How can a small protein hold a surface made of both β-strands and loops? Strand edges need backbone hydrogen-bond partners, nonpolar patches need cover from water, and polar groups are costly to bury unpaired. That is the problem posed by Protein U of Myxococcus xanthus, here facing a 90-residue minibinder.

Target sequence: ATATANLNVTANVGGACSIGSGAGGGTLNFGTYDPVVVNSALGVDLFGTGSLSVQCTLLSTAVITLGQGLYPAAGSTAAVPLRRMRNAASTDYLSYFLYMDVTRLIAWGNTSGTGLPFLGLGLPVPVQVYGTVPRGQNVPSGTYNDTVVATITF

Starting binder: QSAAGKITSKTTTNKNGKTIKTTSLPINANAKVKNGKGNTPRARRDQRNGSPSERRMIRRRRRSARRHARRSRRFLLKSMLIDEEELRRQ

Predicted starting complex, target first:
Amino acid sequence: ATATANLNVTANVGGACSIGSGAGGGTLNFGTYDPVVVNSALGVDLFGTGSLSVQCTLLSTAVITLGQGLYPAAGSTAAVPLRRMRNAASTDYLSYFLYMDVTRLIAWGNTSGTGLPFLGLGLPVPVQVYGTVPRGQNVPSGTYNDTVVATITF
Amino acid sequence: QSAAGKITSKTTTNKNGKTIKTTSLPINANAKVKNGKGNTPRARRDQRNGSPSERRMIRRRRRSARRHARRSRRFLLKSMLIDEEELRRQ
């Protein structure tokens, strides 16, 4: 005689996402800011772009947010970041803004309502970060840096 | 200056039993300033007191943030597969 029993096997596959640096290795390099001529108050803003590589499982949903940076200006909030880069040799700051669109109209914040919604395609997708350093900032010469944490929530 | 360069991940469970996961990556922003103006009396005063330019930029950011909230809502609806309530919960 043979005794048998049923084993019920079930599995649920949840969505998964990963985030990495895209072209440029996790750097948004604005280049040279000239407060005297090119980027003076009568000149033009300085633009830059960075790239992320984002992958989520097919049809899963996520939101990508960008932090306030290391040196937020007074009044900065997660929803409305006021980001600054800092001079490597001093406590001088250069304000800059990050956007999710190429026309630089939609600011990139650090809340679910101010981040970039993302729909997974099951493969890595380049996601661009658009930056602006406004003209007319009276700051000393030097190298200015900031670190902004990109977070994908799923 | 901290945790630059590290990818970090975190998993939490909310009180409804839903698992929320995050993965984070630091991004470096940089610029080089040439012909700087920082040592003039006006520049030093602006650093201490907040320049007119900084105050104008803050006002512009507030206006842009209000427009962003409206556009973000429309953008999410156009994404078709992302429920607005799901995004608010995150």

All structures and binding changes here are computed, reflecting a model's assessment of each predicted interface, and none is measured.

At the start, the binder's second strand pairs with target backbone from Gly142 to Phe154 on one side and from Gly26 to Tyr33 on the other. Its second helix lies across target Phe97, Ile106 and Pro117. Each mutant is made from, and compared with, the best design so far, called the template. Changes always refer to binder residues.

## Mutant 1

Would K32T+E54V make the binder better? Probably, yes: the predicted gain is large.

In the second strand, Thr32 keeps the backbone hydrogen bonds that lysine makes with target Gly31 and Tyr33. In the second helix, Glu54 has no steady partner, whereas valine settles against target Ser95, Phe97, Pro134 and Gln137. Covering this partly nonpolar patch with an uncharged side chain is a plausible explanation, though neither change is tested alone. This mutant becomes the template.

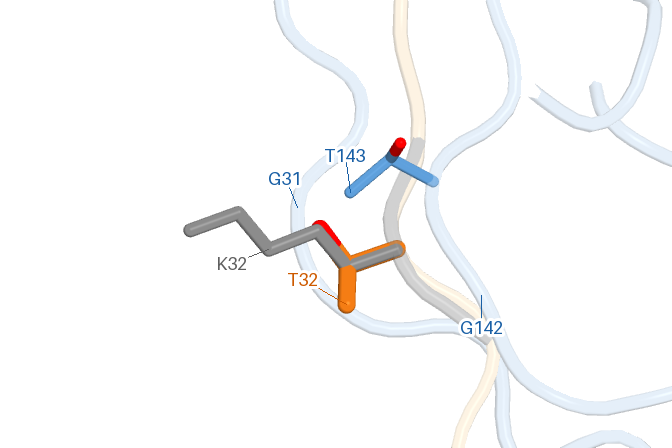
K32T near target Gly31, Gly142 and Thr143, with the old side chain gray, the new one orange and target residues blue. The close-ups each come from a single predicted structure, whose polar contacts are dashed; a bond that most other predictions lack is treated as absent in the text.

## Mutant 2

Is S64L a stronger binder, a weaker binder, or no different? Slightly weaker, by prediction.

Ser64, in the second helix, hydrogen-bonds to the backbone of target Leu105. Leucine touches that residue but cannot make the bond, and binder Arg61 loses contact with target Phe97 and Ala107. A small polar group seems to suit this loop better. The template stays.

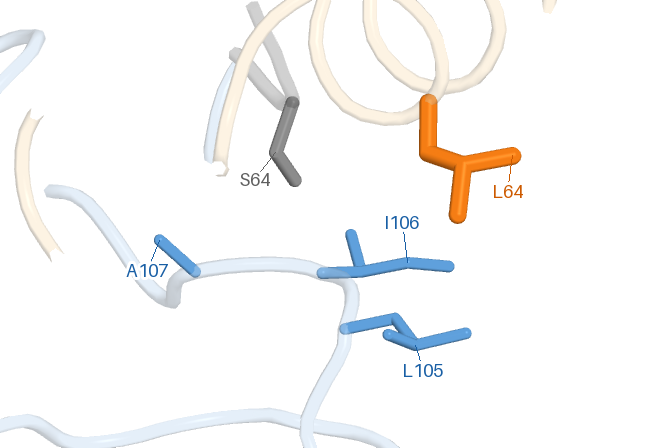
S64L beside target Leu105, Ile106 and Ala107.

## Mutant 3

Does N30S leave affinity intact? Yes, predicted affinity is about the same.

Both residues pair with the backbone of target Leu28 and Phe30. Asparagine rests against target Asn29, while serine hydrogen-bonds to it. The main chain probably does most of the work at this strand position. The change is not kept.

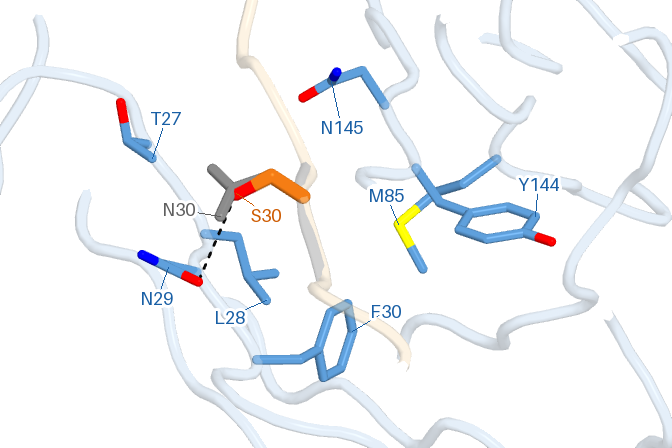
N30S with target Leu28, Asn29 and Phe30.

## Mutant 4

Would S53E improve the binder? Probably, though the computed gain is slight.

Ser53, in the second helix, hydrogen-bonds to the backbone of target Arg135. Glutamate gives up that bond and lies against the arginine. Their opposite charges may help a little, although no salt bridge is evident. Glu53 enters the template.

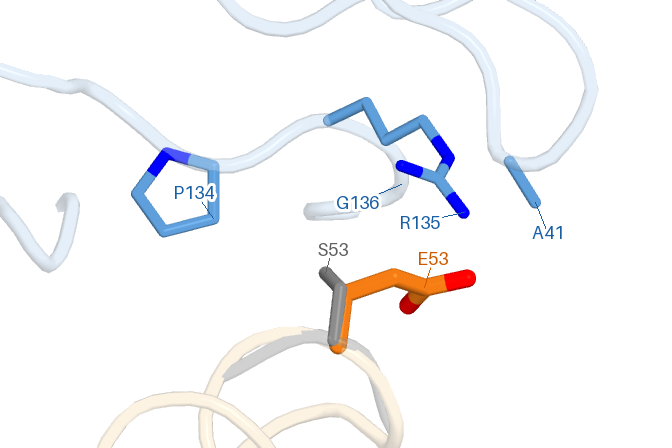
S53E near target Pro134, Arg135 and Gly136.

## Mutant 5

Where does H68S belong: stronger, weaker, or unchanged? It is predicted to bind more weakly.

From the second helix, His68 touches target Met100, Ile106 and Thr114 and hydrogen-bonds to the backbone of Gly115. Serine reaches only Ile106. The ring probably fills the space between these loops while placing a polar atom where serine cannot. His68 stays.

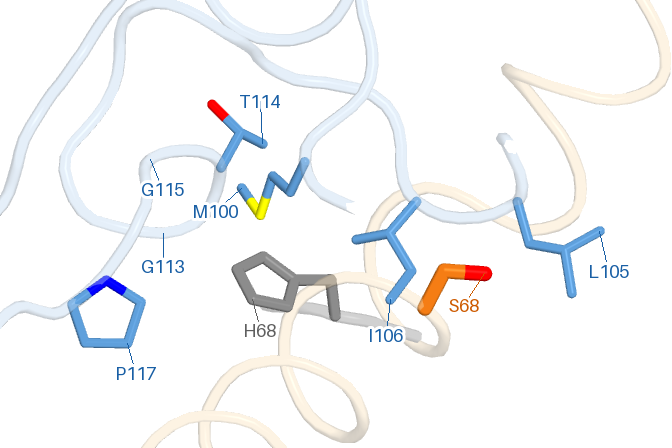
H68S among target Met100, Ile106, Thr114 and Gly115.

## Mutant 6

Does affinity survive T13I+E53S? Yes, it is expected to be about the same.

Position 13, in the first strand, has no steady target contact as either residue. Ser53 regains its bond to the backbone of target Arg135, and the even result suggests that any preference for glutamate is small. The template is unchanged.

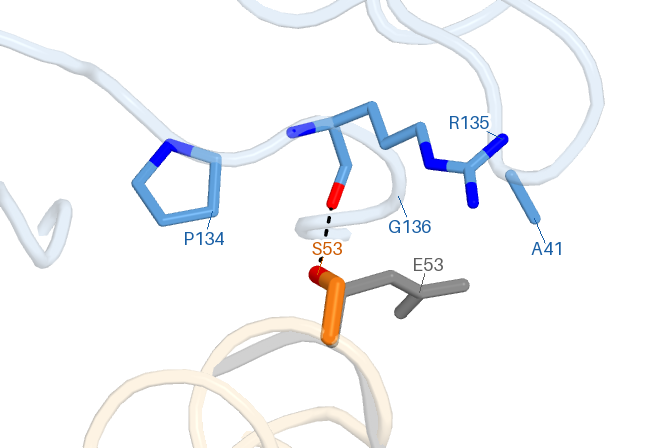
E53S beside target Pro134, Arg135 and Gly136.

## Mutant 7

Would N30S+K37N make a better binder? Probably not; predicted binding looks unchanged.

Ser30 preserves the strand pairing. In the following loop, Lys37 only grazes the target, whereas asparagine meets target Pro35 and Val36 and hydrogen-bonds with Asn138 and Val139. However, binder Asn35 and Asp46 lose their bonds to target Ser141 and Asn138, respectively, so gains and losses may cancel. Neither change is kept.

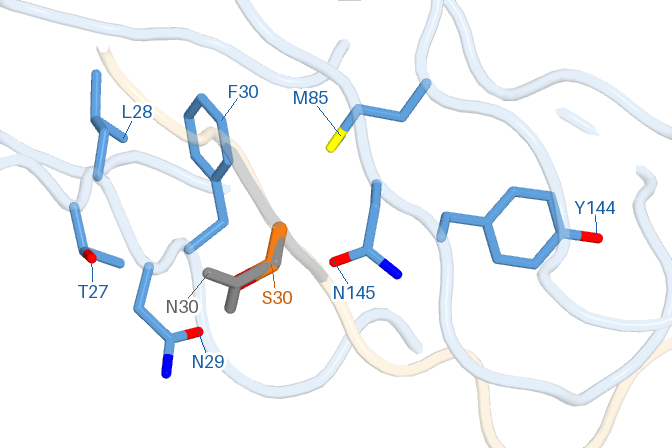
N30S near target Leu28, Asn29 and Phe30.

## Mutant 8

Is E53S+R61A stronger, weaker, or the same? It is modelled as slightly stronger.

Ser53 again bonds to the backbone of target Arg135. Along the same helix, Arg61 lies against target Phe97, Tyr99 and Ala107 and hydrogen-bonds to Tyr99, while alanine hardly reaches the surface. Binder Ser64 gains a bond to the backbone of target Ala107.

This design differs from mutant 1 only by R61A, which points to a benefit from alanine. The lost contacts do not explain it, though removing a long, charged side chain might let the helix settle. Both changes enter the template.

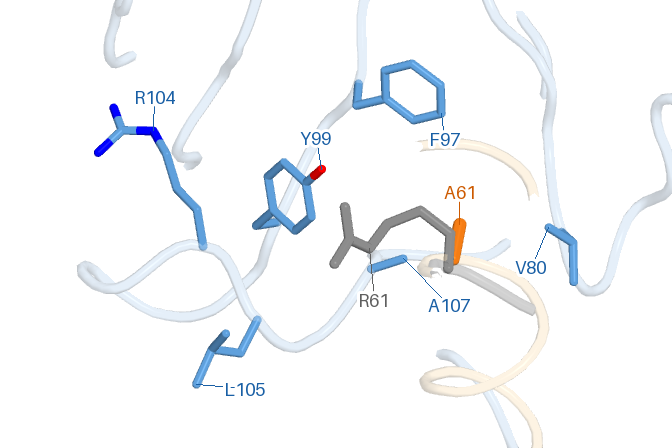
R61A facing target Val80, Phe97, Tyr99 and Ala107.

## Mutant 9

Does L25I preserve affinity? Yes, computed affinity holds.

Isoleucine keeps leucine's strand pairing with target Ala150 and its contacts with Gly20 and Ser21, and also touches target Ile19. These equally sized nonpolar side chains appear interchangeable here. Leu25 stays.

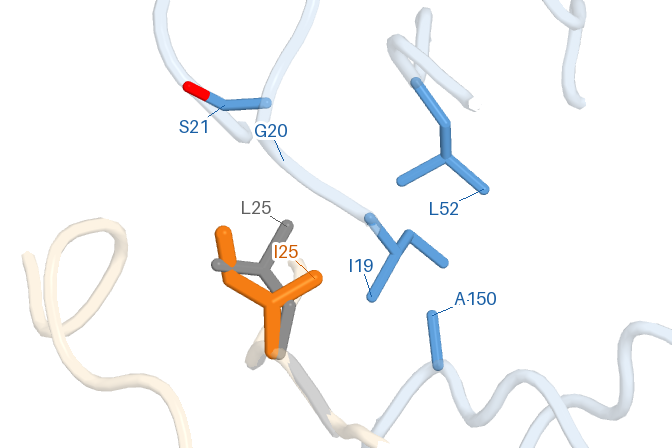
L25I with target Ile19, Gly20, Ser21 and Ala150.

## Mutant 10

Would V33M+A69L help the binder? Probably not; predicted binding is worse.

Val33 ends the second strand among target Tyr33, Pro35, Val139, Pro140 and Tyr144. Methionine keeps most of these neighbors, losing Pro140 and reaching target Leu94, while binder Asn35 and Lys37 lose contact with target Val36. In the second helix, Leu69 touches target Gly113 just as alanine does. Extra bulk may disturb the fit, but either change could be responsible. Both are dropped.

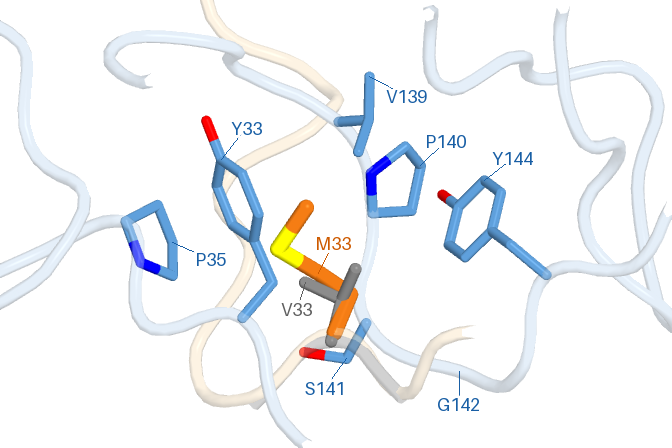
V33M among target Tyr33, Pro35, Val139 and Tyr144.

## Mutant 11

Which describes F75W+S79N: stronger, weaker, or no change? Essentially no change is predicted.

Late in the second helix, tryptophan keeps phenylalanine's contacts with target Thr61 and Pro117 and trades Ala62 for Val63. Asn79 hydrogen-bonds to target Thr61, which serine only brushes. That bond may merely replace one with water. The template stands.

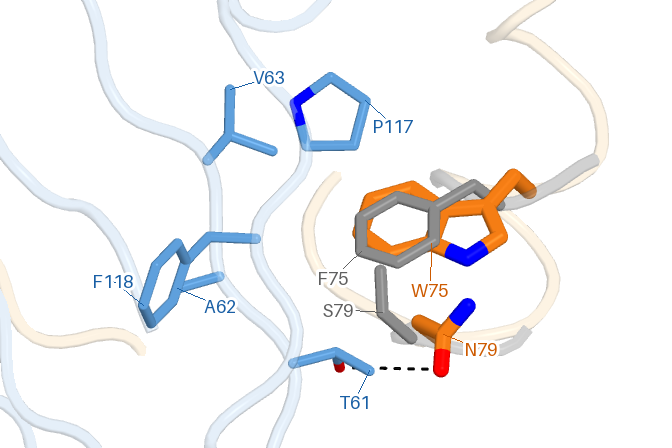
F75W+S79N beside target Thr61, Ala62, Val63 and Pro117.

## Mutant 12

Does K37N alone leave affinity intact? Yes, modelled affinity is about the same.

In this template, Lys37 already engages target Pro35, Val36, Asn138 and Val139. Asparagine adds a bond to the Val139 backbone, but binder Asn35 and Asp46 again lose their bonds to target Ser141 and Asn138. This looks like another even trade, and Lys37 stays.

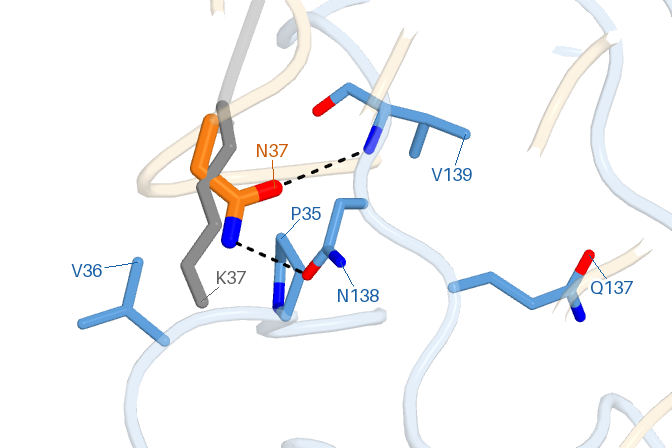
K37N near target Pro35, Val36, Asn138 and Val139.

## Mutant 13

Would S24I+F75L make the binder better? Probably not; it looks worse in the prediction.

In the second strand, Ser24 hydrogen-bonds to target Thr151, whereas isoleucine lacks a hydroxyl and leans on target Val149. In the helix, Leu75 fails to keep phenylalanine's hold on target Thr61, Ala62 and Pro117. Either loss could explain the decline. Neither change is kept.

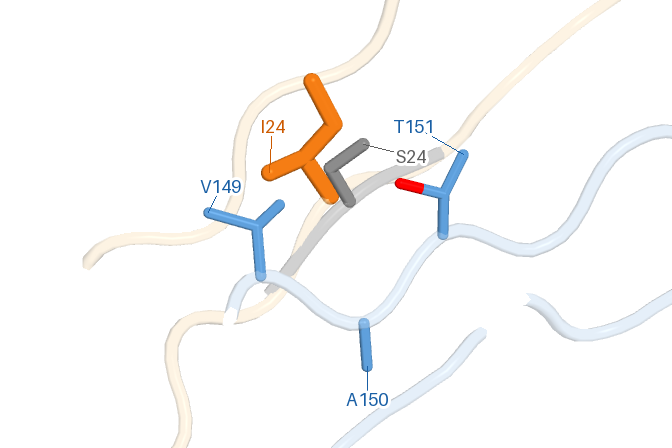
S24I beside target Val149, Ala150 and Thr151.

## Mutant 14

Is H68Q+S79A stronger, weaker, or unchanged? It is expected to be a weaker binder.

Gln68 still touches target Ile106 and Thr114, but loses Met100 and bonds to the backbone of Ala107 instead of Gly115. Ala79 loses serine's faint contact with target Thr61, and binder Lys37 loosens its hold on the target. Together with H68S, this suggests that histidine fits particularly well, although S79A may contribute. The template stays.

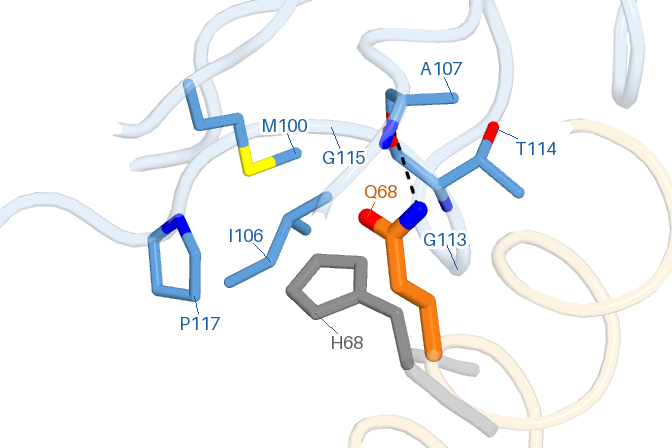
H68Q among target Met100, Ile106, Ala107, Thr114 and Gly115.

## What the target wants

The best design is mutant 8, which carries K32T+E54V+R61A relative to the start. It is predicted to bind far better than the starting binder, and its interface is modelled with confidence.

Final binder: QSAAGKITSKTTTNKNGKTIKTTSLPINANATVKNGKGNTPRARRDQRNGSPSVRRMIRRARRSARRHARRSRRFLLKSMLIDEEELRRQ

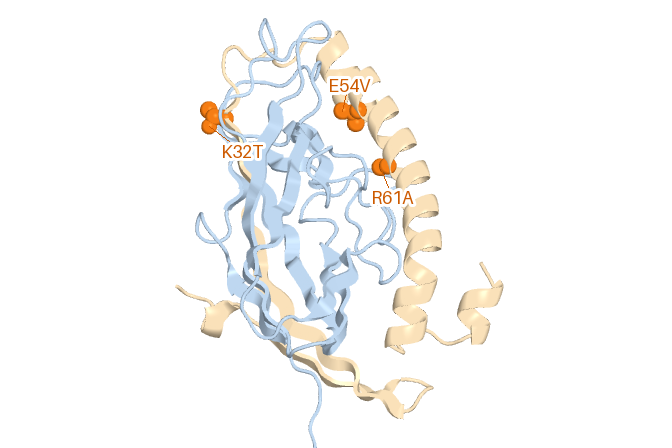
The final complex, with the target pale blue, the binder pale orange and side chains that differ from the start as orange spheres.

The predictions favor a binder whose strand, residues 21 to 33, pairs with the target backbone while offering nonpolar side chains at 25, 27, 29, 31 and 33. Leucine and isoleucine serve equally at 25, as do asparagine and serine at 30.

Along the binder's second helix, the favored design has a compact nonpolar residue at 54, a small one at 61, a small hydrogen-bond donor at 64, histidine at 68 and an aromatic ring at 75. Position 53 accepts serine or glutamate. Support for Val54, which arrives with Thr32, and for the ring at 75 comes from paired changes.

The predictions argue against replacing His68 with serine or Ser64 with leucine, and against the pairs V33M+A69L, S24I+F75L and H68Q+S79A. They give little reward for new hydrogen bonds at 37 or 79, so each added contact is best weighed against those that disappear with it.